# Designing a minibinder against a MaoC-like protein

This site on a MaoC-like domain-containing protein from Halobacteria poses a problem of mixed chemistry: acidic and basic side chains lie among nonpolar patches and exposed loop backbone. A 94-residue minibinder meets that surface with two helices. All structures and binding effects here are computed estimates, untested by experiment.

Target sequence: MSGPVRYYDDLSVGDTFETRGRTITETHLVTHAGNTGDMNELQMNAAYAADTKFGERPVHAPLTYSVMEGLITSDFRNEASNVCYYGLDSMRILAATFVGDTITVHREIVDKRDKSPGGIVTFRDEVTTDDGRTVLVCETLEYIRKRPEGE

Starting binder: FHMSRDDKDELQSGKIFLQRALRKAEANSGDSNIKRLRGLLREFREVKEEFQDKLAEIKKNGKLKKQAKTAEEALAIIDKILAILERNLKRALQ

The two are predicted to dock like this:
Amino acid sequence: MSGPVRYYDDLSVGDTFETRGRTITETHLVTHAGNTGDMNELQMNAAYAADTKFGERPVHAPLTYSVMEGLITSDFRNEASNVCYYGLDSMRILAATFVGDTITVHREIVDKRDKSPGGIVTFRDEVTTDDGRTVLVCETLEYIRKRPEGE
Amino acid sequence: FHMSRDDKDELQSGKIFLQRALRKAEANSGDSNIKRLRGLLREFREVKEEFQDKLAEIKKNGKLKKQAKTAEEALAIIDKILAILERNLKRALQ
């Protein structure tokens, strides 16, 4: 499911959006490890993880970010405005995510700047879990088209 | 001393993580694995030091009363976890 068409002209600093939830599964963890080669002991060995303060395998931080991007793509972005990932100015991992956590993305527009024929929109993105943790924060920059003439 | 919104969120999320860890410690109150118990004690003592240092910095700014309370609550949770682990280790060494 795609979000409604959101042209640069339709967006204002201070606007907020929220995605649906997505539950992180063991399949996500194992597939991410296989795809990337990131087979760190903490993520791959449940017996090892049980002996740490985490008590269970935490999700790779880049995987949490990737699921965030998937949620944004599904619920916010629309191909008509041809959103292009422009950049990432910062990212901070504030807490671990675990298999079984359901994450939701909360977006706020914090800056807009014209860049013909569209503009760069800066979002502050926060990823939260169903138990109230904020696990990841970042500033995402997206290139978004202006509304076509006559629309 | 100043705390950003991210620093405040990190502190609150840390407390929630510790609540989760406490529930796991309570569920495993029969744990008798000495190596695991010693490792967990070391790790949570390190976490305690981190929160003690955070609390000391937070108290430098009297306008951070919410955050000081959160850090104090986190420390109380850590002490409960340590008490369970210490009890389990003492029992396992008998």

Binder helix 1 runs from the target's Arg92 and Arg124 toward its Phe98, while helix 2 lies beside target residues Asp51 to Lys53. Each candidate is compared with the baseline, the best design so far. Every change is made in the binder.

## Helix 2, away from the target

Would changing Gln52 to Glu alter binding?

Prediction: No, binding is essentially the same. Neither side chain keeps steady contact with the target, so the new charge has no evident partner. The starting design remains the baseline.

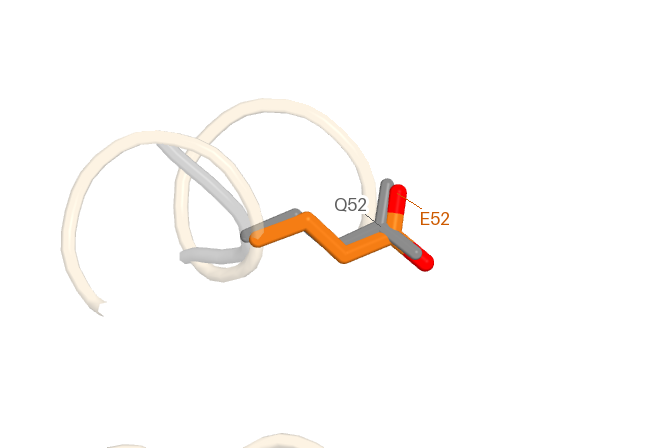
Gln52 to Glu, with the old side chain gray and the new one orange; target residues, blue in close-ups, are too distant to appear here. Each close-up shows one of several predicted models, with close polar atoms joined by dashes; the text counts only contacts that most of the models share.

## Helix 1 and the target's loops

Is there any binding penalty from Ile16 to Lys?

Prediction: Yes, a large one. Ile16 rests against the target's Gly132 and Arg133, and with lysine the binder has no reliable placement. A positive charge beside Arg133 is a plausible cause.

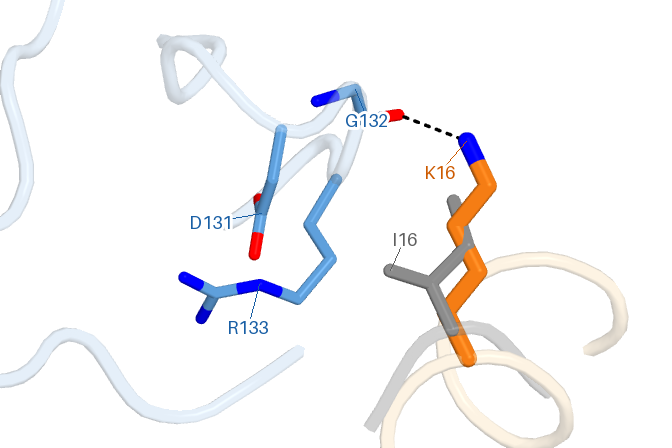
Ile16 to Lys, beside target Asp131, Gly132 and Arg133.

Does Ile16 to Arg improve affinity?

Prediction: No, affinity drops sharply. The binder's position again becomes uncertain. Although the target's Asp131 is nearby, both basic replacements fare badly, suggesting that this spot favors nonpolar packing. Ile16 stays.

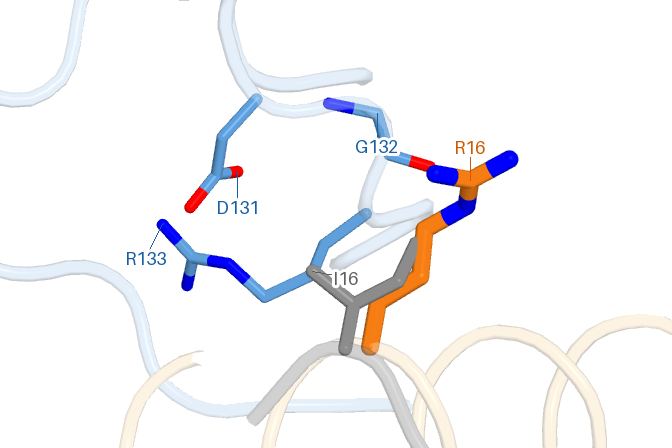
Ile16 to Arg, beside target Asp131, Gly132 and Arg133.

Do Ser4 to Val and Phe17 to Trp compromise binding?

Prediction: Yes, severely. Ser4, in a binder loop, only grazes target Arg92, whereas Phe17 nestles against target Lys53, Phe54 and Phe98. Tryptophan may be too bulky there, but this candidate yields no dependable complex, and neither change is tested alone.

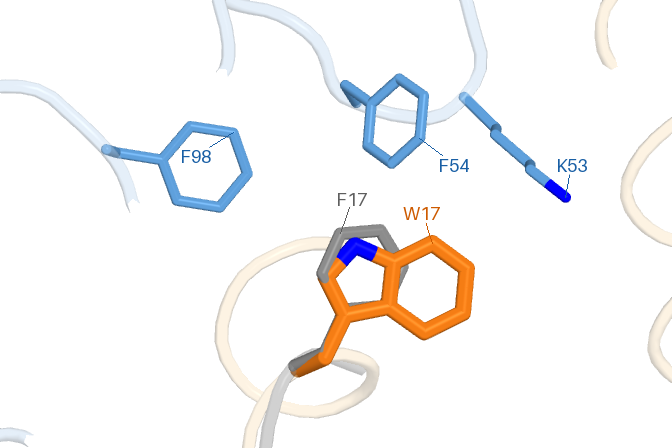
Phe17 to Trp, among target Lys53, Phe54 and Phe98.

Would Arg5 to His with Ser13 to Ile make a difference to binding?

Prediction: Yes, it becomes much weaker. In the baseline, Arg5 forms a salt bridge with target Glu126, while Ser13 touches target Arg133 and hydrogen-bonds to the backbone of Thr134. Histidine is mostly uncharged and isoleucine has no hydroxyl, so either could explain why the model cannot place this candidate securely.

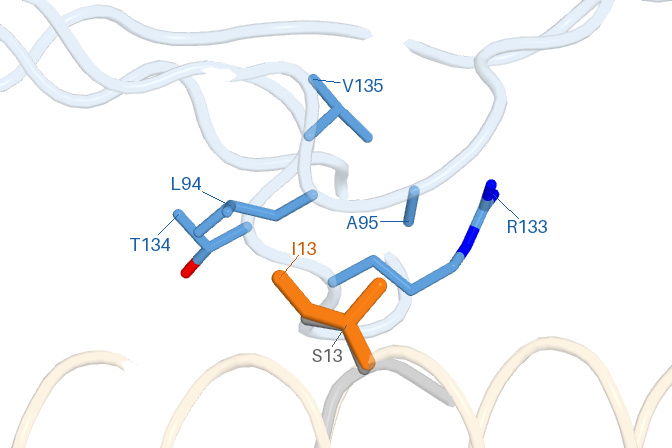
Ser13 to Ile, overlaid on the baseline pose near target Leu94, Arg133 and Thr134.

Any binding penalty from Ser13 to Tyr?

Prediction: Yes, a heavy one. No convincing bound arrangement emerges. Tyrosine keeps a hydroxyl but holds it at the end of a large ring. Together with the isoleucine candidate, this suggests that only a small residue fits against the backbone of target Thr134.

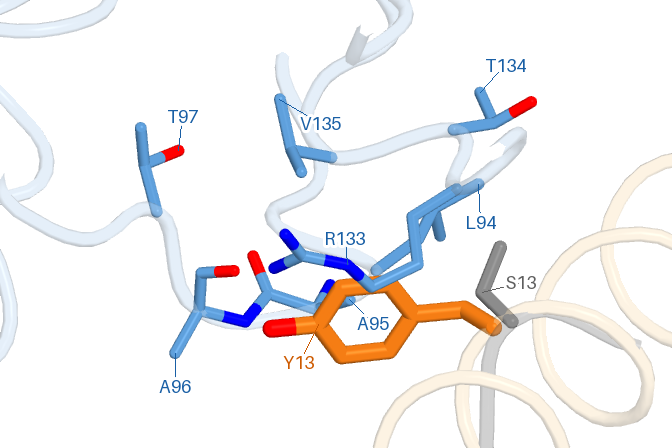
Ser13 to Tyr, overlaid on the baseline pose near target Leu94, Ala95, Arg133 and Thr134.

Is affinity improved by Glu10 to Asp with Ile16 to Thr?

Prediction: No, it falls steeply. Glu10 normally pairs with target Arg92 and lies against Leu94. Aspartate has less reach, and threonine offers less nonpolar surface than isoleucine. Either might matter, but the candidate's placement is too uncertain to trace its contacts.

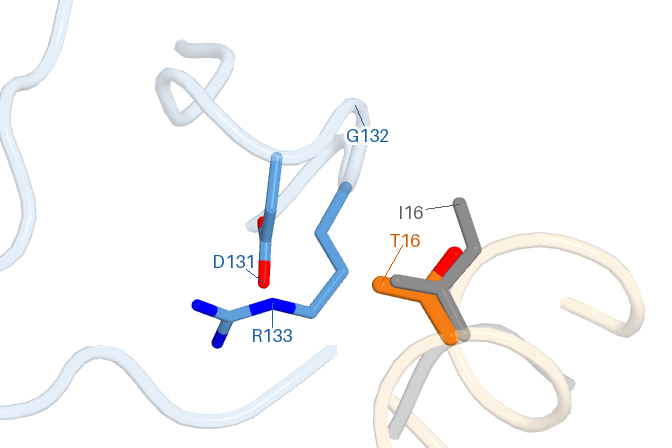
Ile16 to Thr, overlaid on the baseline pose near target Asp131, Gly132 and Arg133.

Do Arg20 to Lys and Glu43 to Arg weaken binding?

Prediction: Yes, greatly. Arg20 bridges to target Glu56, Asp101 and Asp131 and leans on Phe98, a network that lysine may be unable to span. On helix 2, the other change puts a positive charge where Glu43 meets target Lys53. With no trustworthy pose and both changes made together, the cause is unresolved. The starting design is still the baseline.

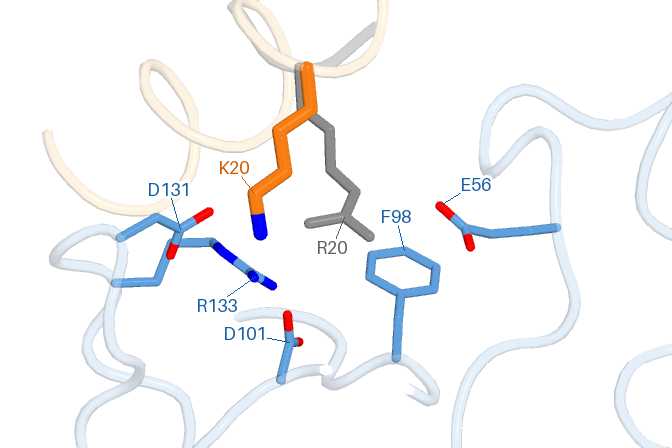
Arg20 to Lys, overlaid on the baseline pose among target Glu56, Phe98, Asp101 and Asp131.

## Helix 2 at the end of a target helix

Would Leu40 to Arg change how strongly the design binds?

Prediction: Yes, it binds more strongly. Leucine rests on target Thr52. Arginine instead hydrogen-bonds to the backbone of target Ala50, and its own backbone bonds to that of Asp51. The salt bridge to Asp51 also passes from binder Arg36 to Lys35. A polar side chain seems to suit this exposed backbone, and Arg40 joins the baseline.

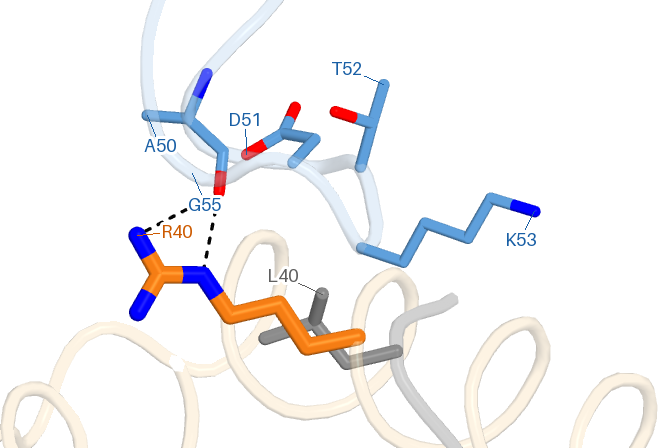
Leu40 to Arg, beside target Ala50, Asp51, Thr52 and Lys53.

## Helix 1 across the strands and aromatic patch

Is there a binding cost to changing Asp9 to Leu?

Prediction: None; it brings a gain. Asp9 sits near the like charge of target Glu126, whereas leucine packs against target Thr134. Relief of repulsion and added packing probably both help. Binder Arg40 also shifts its hydrogen bond from the backbone of target Ala50 to that of Thr52. Leu9 is carried forward.

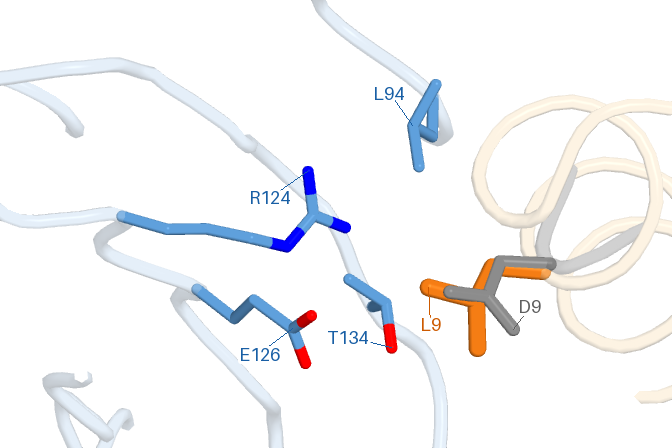
Asp9 to Leu, near target Leu94, Arg124, Glu126 and Thr134.

Do Glu10 to Arg and Phe17 to Tyr raise affinity?

Prediction: No, they lower it greatly. Arg10 gives up the salt bridge to target Arg92 and bonds to the backbone of Ile93. Tyr17 stays against target Phe98 but trades packing on Phe54 for hydrogen bonds to the Lys53 and Phe54 backbone. The new bonds apparently do not repay the losses, though neither change can be blamed alone. Both are dropped.

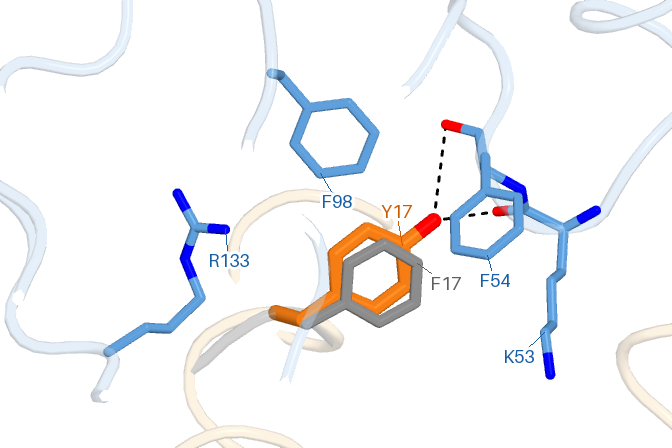
Phe17 to Tyr, among target Lys53, Phe54, Phe98 and Arg133.

## Helix 2 along target Asp51 to Lys53

Do Arg42 to Lys and Glu43 to Asp compromise binding?

Prediction: No, they improve it. Position 42 has no lasting target contact either way. Asp43, like glutamate, lies against target Thr52 and Lys53 and bonds to the Lys53 backbone. The contacts do not explain the gain, and both changes enter the baseline together.

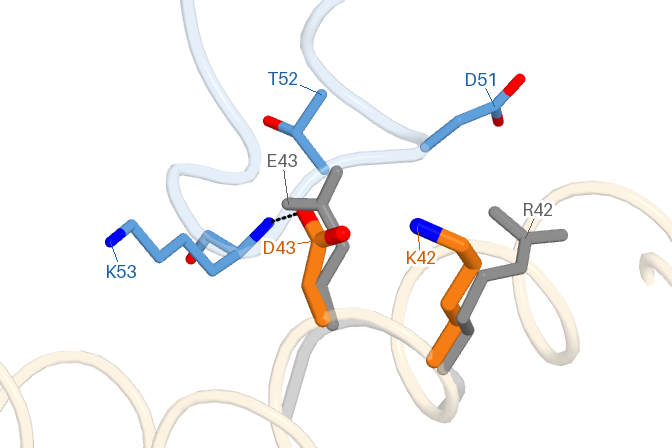
Glu43 to Asp and Arg42 to Lys, with target Asp51, Thr52 and Lys53.

Would Arg40 to Phe affect binding?

Prediction: Yes, binding is far weaker. The ring still touches target Asp51, but the hydrogen bonds to the Asp51 and Thr52 backbone disappear, and the Asp51 salt bridge reverts from binder Lys35 to Arg36. Like leucine, phenylalanine cannot donate a side-chain hydrogen bond, which may be the problem. Arg40 stays.

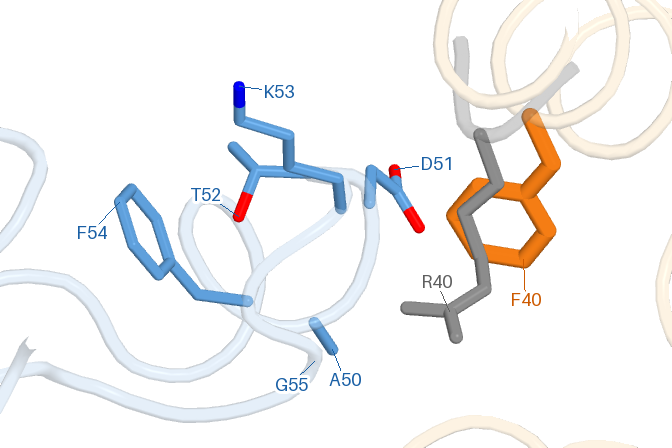
Arg40 to Phe, beside target residues Ala50 to Gly55.

Any binding penalty from Ser29 to Pro with Gly39 to Ser?

Prediction: Yes, there is a penalty. Position 29, in a binder loop, makes no steady target contact. Gly39 only brushes target Asp51, while serine presses against it and bonds to its backbone, and binder Arg40 loses its own backbone bond there. That exchange may be unfavorable, or proline may strain the loop. Neither change is kept.

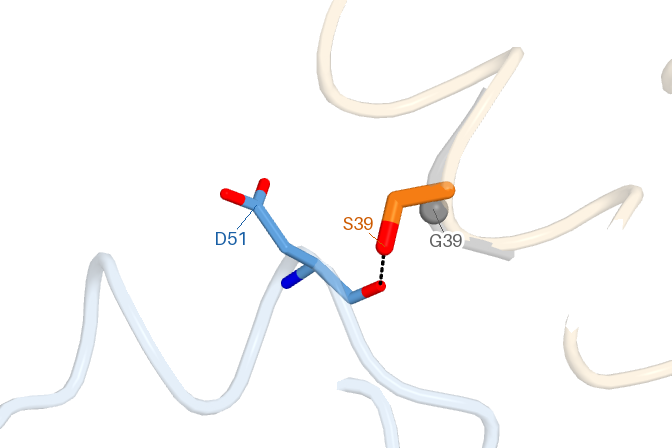
Gly39 to Ser, beside target Asp51.

## The two flanks of the interface

Do Ser4 to Ala and Leu9 to Phe improve affinity?

Prediction: No, affinity drops a long way. Ala4 loses a glancing contact with target Arg92, and Phe9 touches target Glu126 as well as Thr134. The ring may crowd that acidic side chain, although a role for position 4 cannot be excluded. The baseline holds.

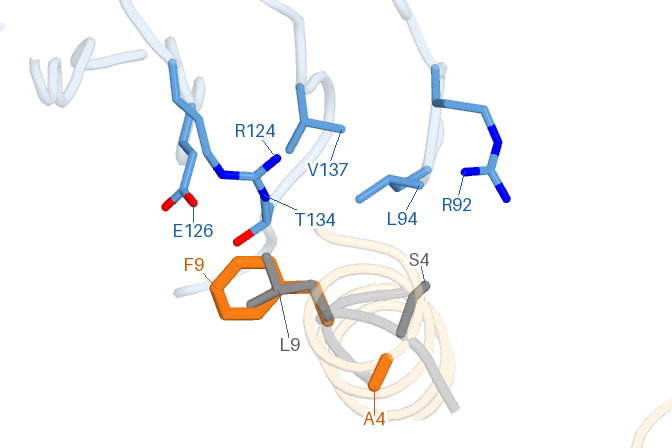
Leu9 to Phe and Ser4 to Ala, near target Arg92, Leu94, Glu126 and Thr134.

Does Arg40 to Gln compromise binding?

Prediction: No, it roughly matches the baseline. Gln40 keeps the backbone bond to target Asp51 and bonds to the backbone of Ala50 in place of Thr52. This suggests that hydrogen bonding matters more here than positive charge. With no gain, Arg40 remains.

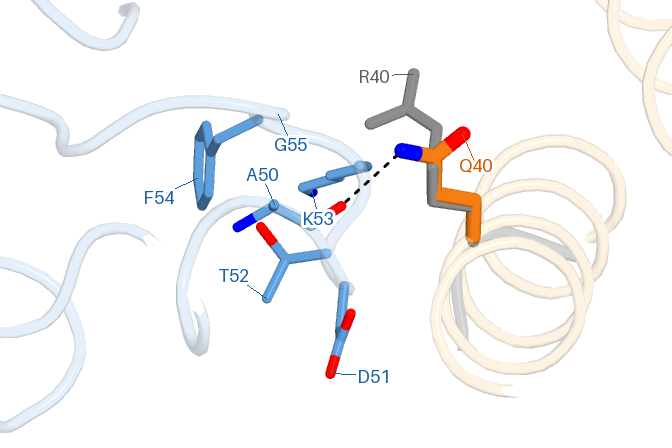
Arg40 to Gln, beside target residues Ala50 to Gly55.

Would Arg40 to Gln with Leu55 to Tyr leave binding any different?

Prediction: No, it is about the same. Gln40 makes the same bonds as it does alone, and position 55, farther along helix 2, has no sustained target contact as either residue. The baseline is unchanged.

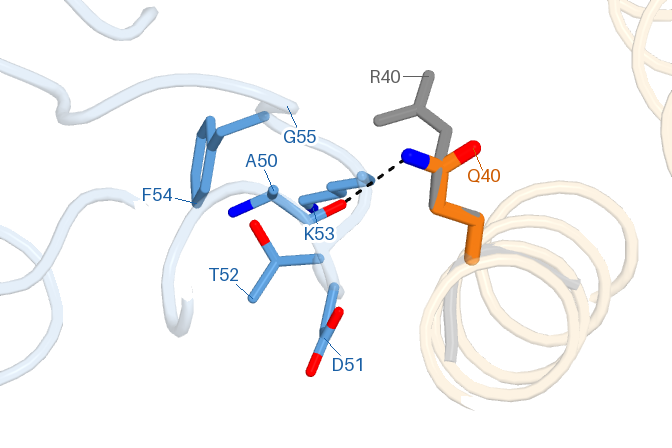
Arg40 to Gln in the paired candidate, beside target residues Ala50 to Gly55.

Is there any binding penalty from Asp7 to Ala?

Prediction: Essentially none, and no bonus either. Alanine removes a salt bridge from helix 1 to target Arg92, which may be dispensable because binder Glu10 also pairs with that residue. The baseline keeps Asp7.

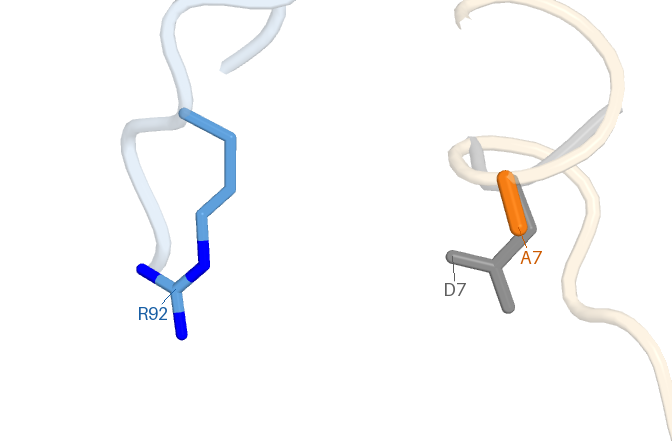
Asp7 to Ala, beside target Arg92.

## The whole interface

The best design carries Asp9 to Leu, Leu40 to Arg, Arg42 to Lys and Glu43 to Asp. It is predicted to bind far better than the starting design, with a confidently modeled interface.

Final binder: FHMSRDDKLELQSGKIFLQRALRKAEANSGDSNIKRLRGRLKDFREVKEEFQDKLAEIKKNGKLKKQAKTAEEALAIIDKILAILERNLKRALQ

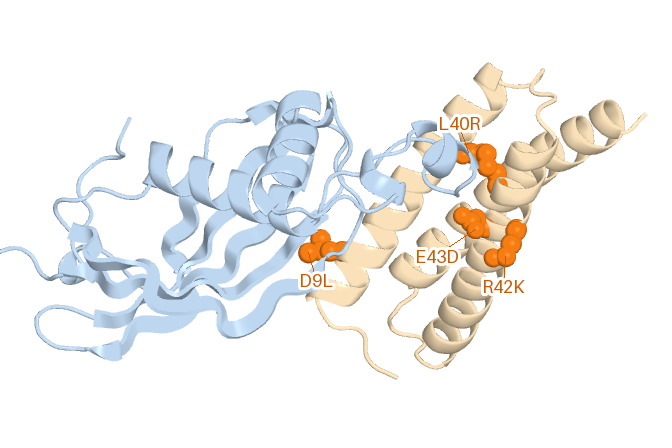
The final complex, with the target pale blue, the binder pale orange and side chains that differ from the start as orange spheres.

On binder helix 1, the predictions favor a medium-sized nonpolar residue at position 9, small Ser13 against the target backbone, and nonpolar Ile16. They also support keeping acidic Glu10 at target Arg92, Phe17 against target Phe54 and Phe98, and Arg20 at target Glu56 and Asp101, though that evidence comes from paired changes. The salt bridge from binder Asp7 appears optional.

On helix 2, the predictions favor a flexible hydrogen-bond donor, Arg or Gln, at position 40, along with the Lys42 and Asp43 pair. They argue against a positive charge at binder position 16, bulk at 13, a nonpolar side chain at 40, and an acid, or possibly a large ring, at 9.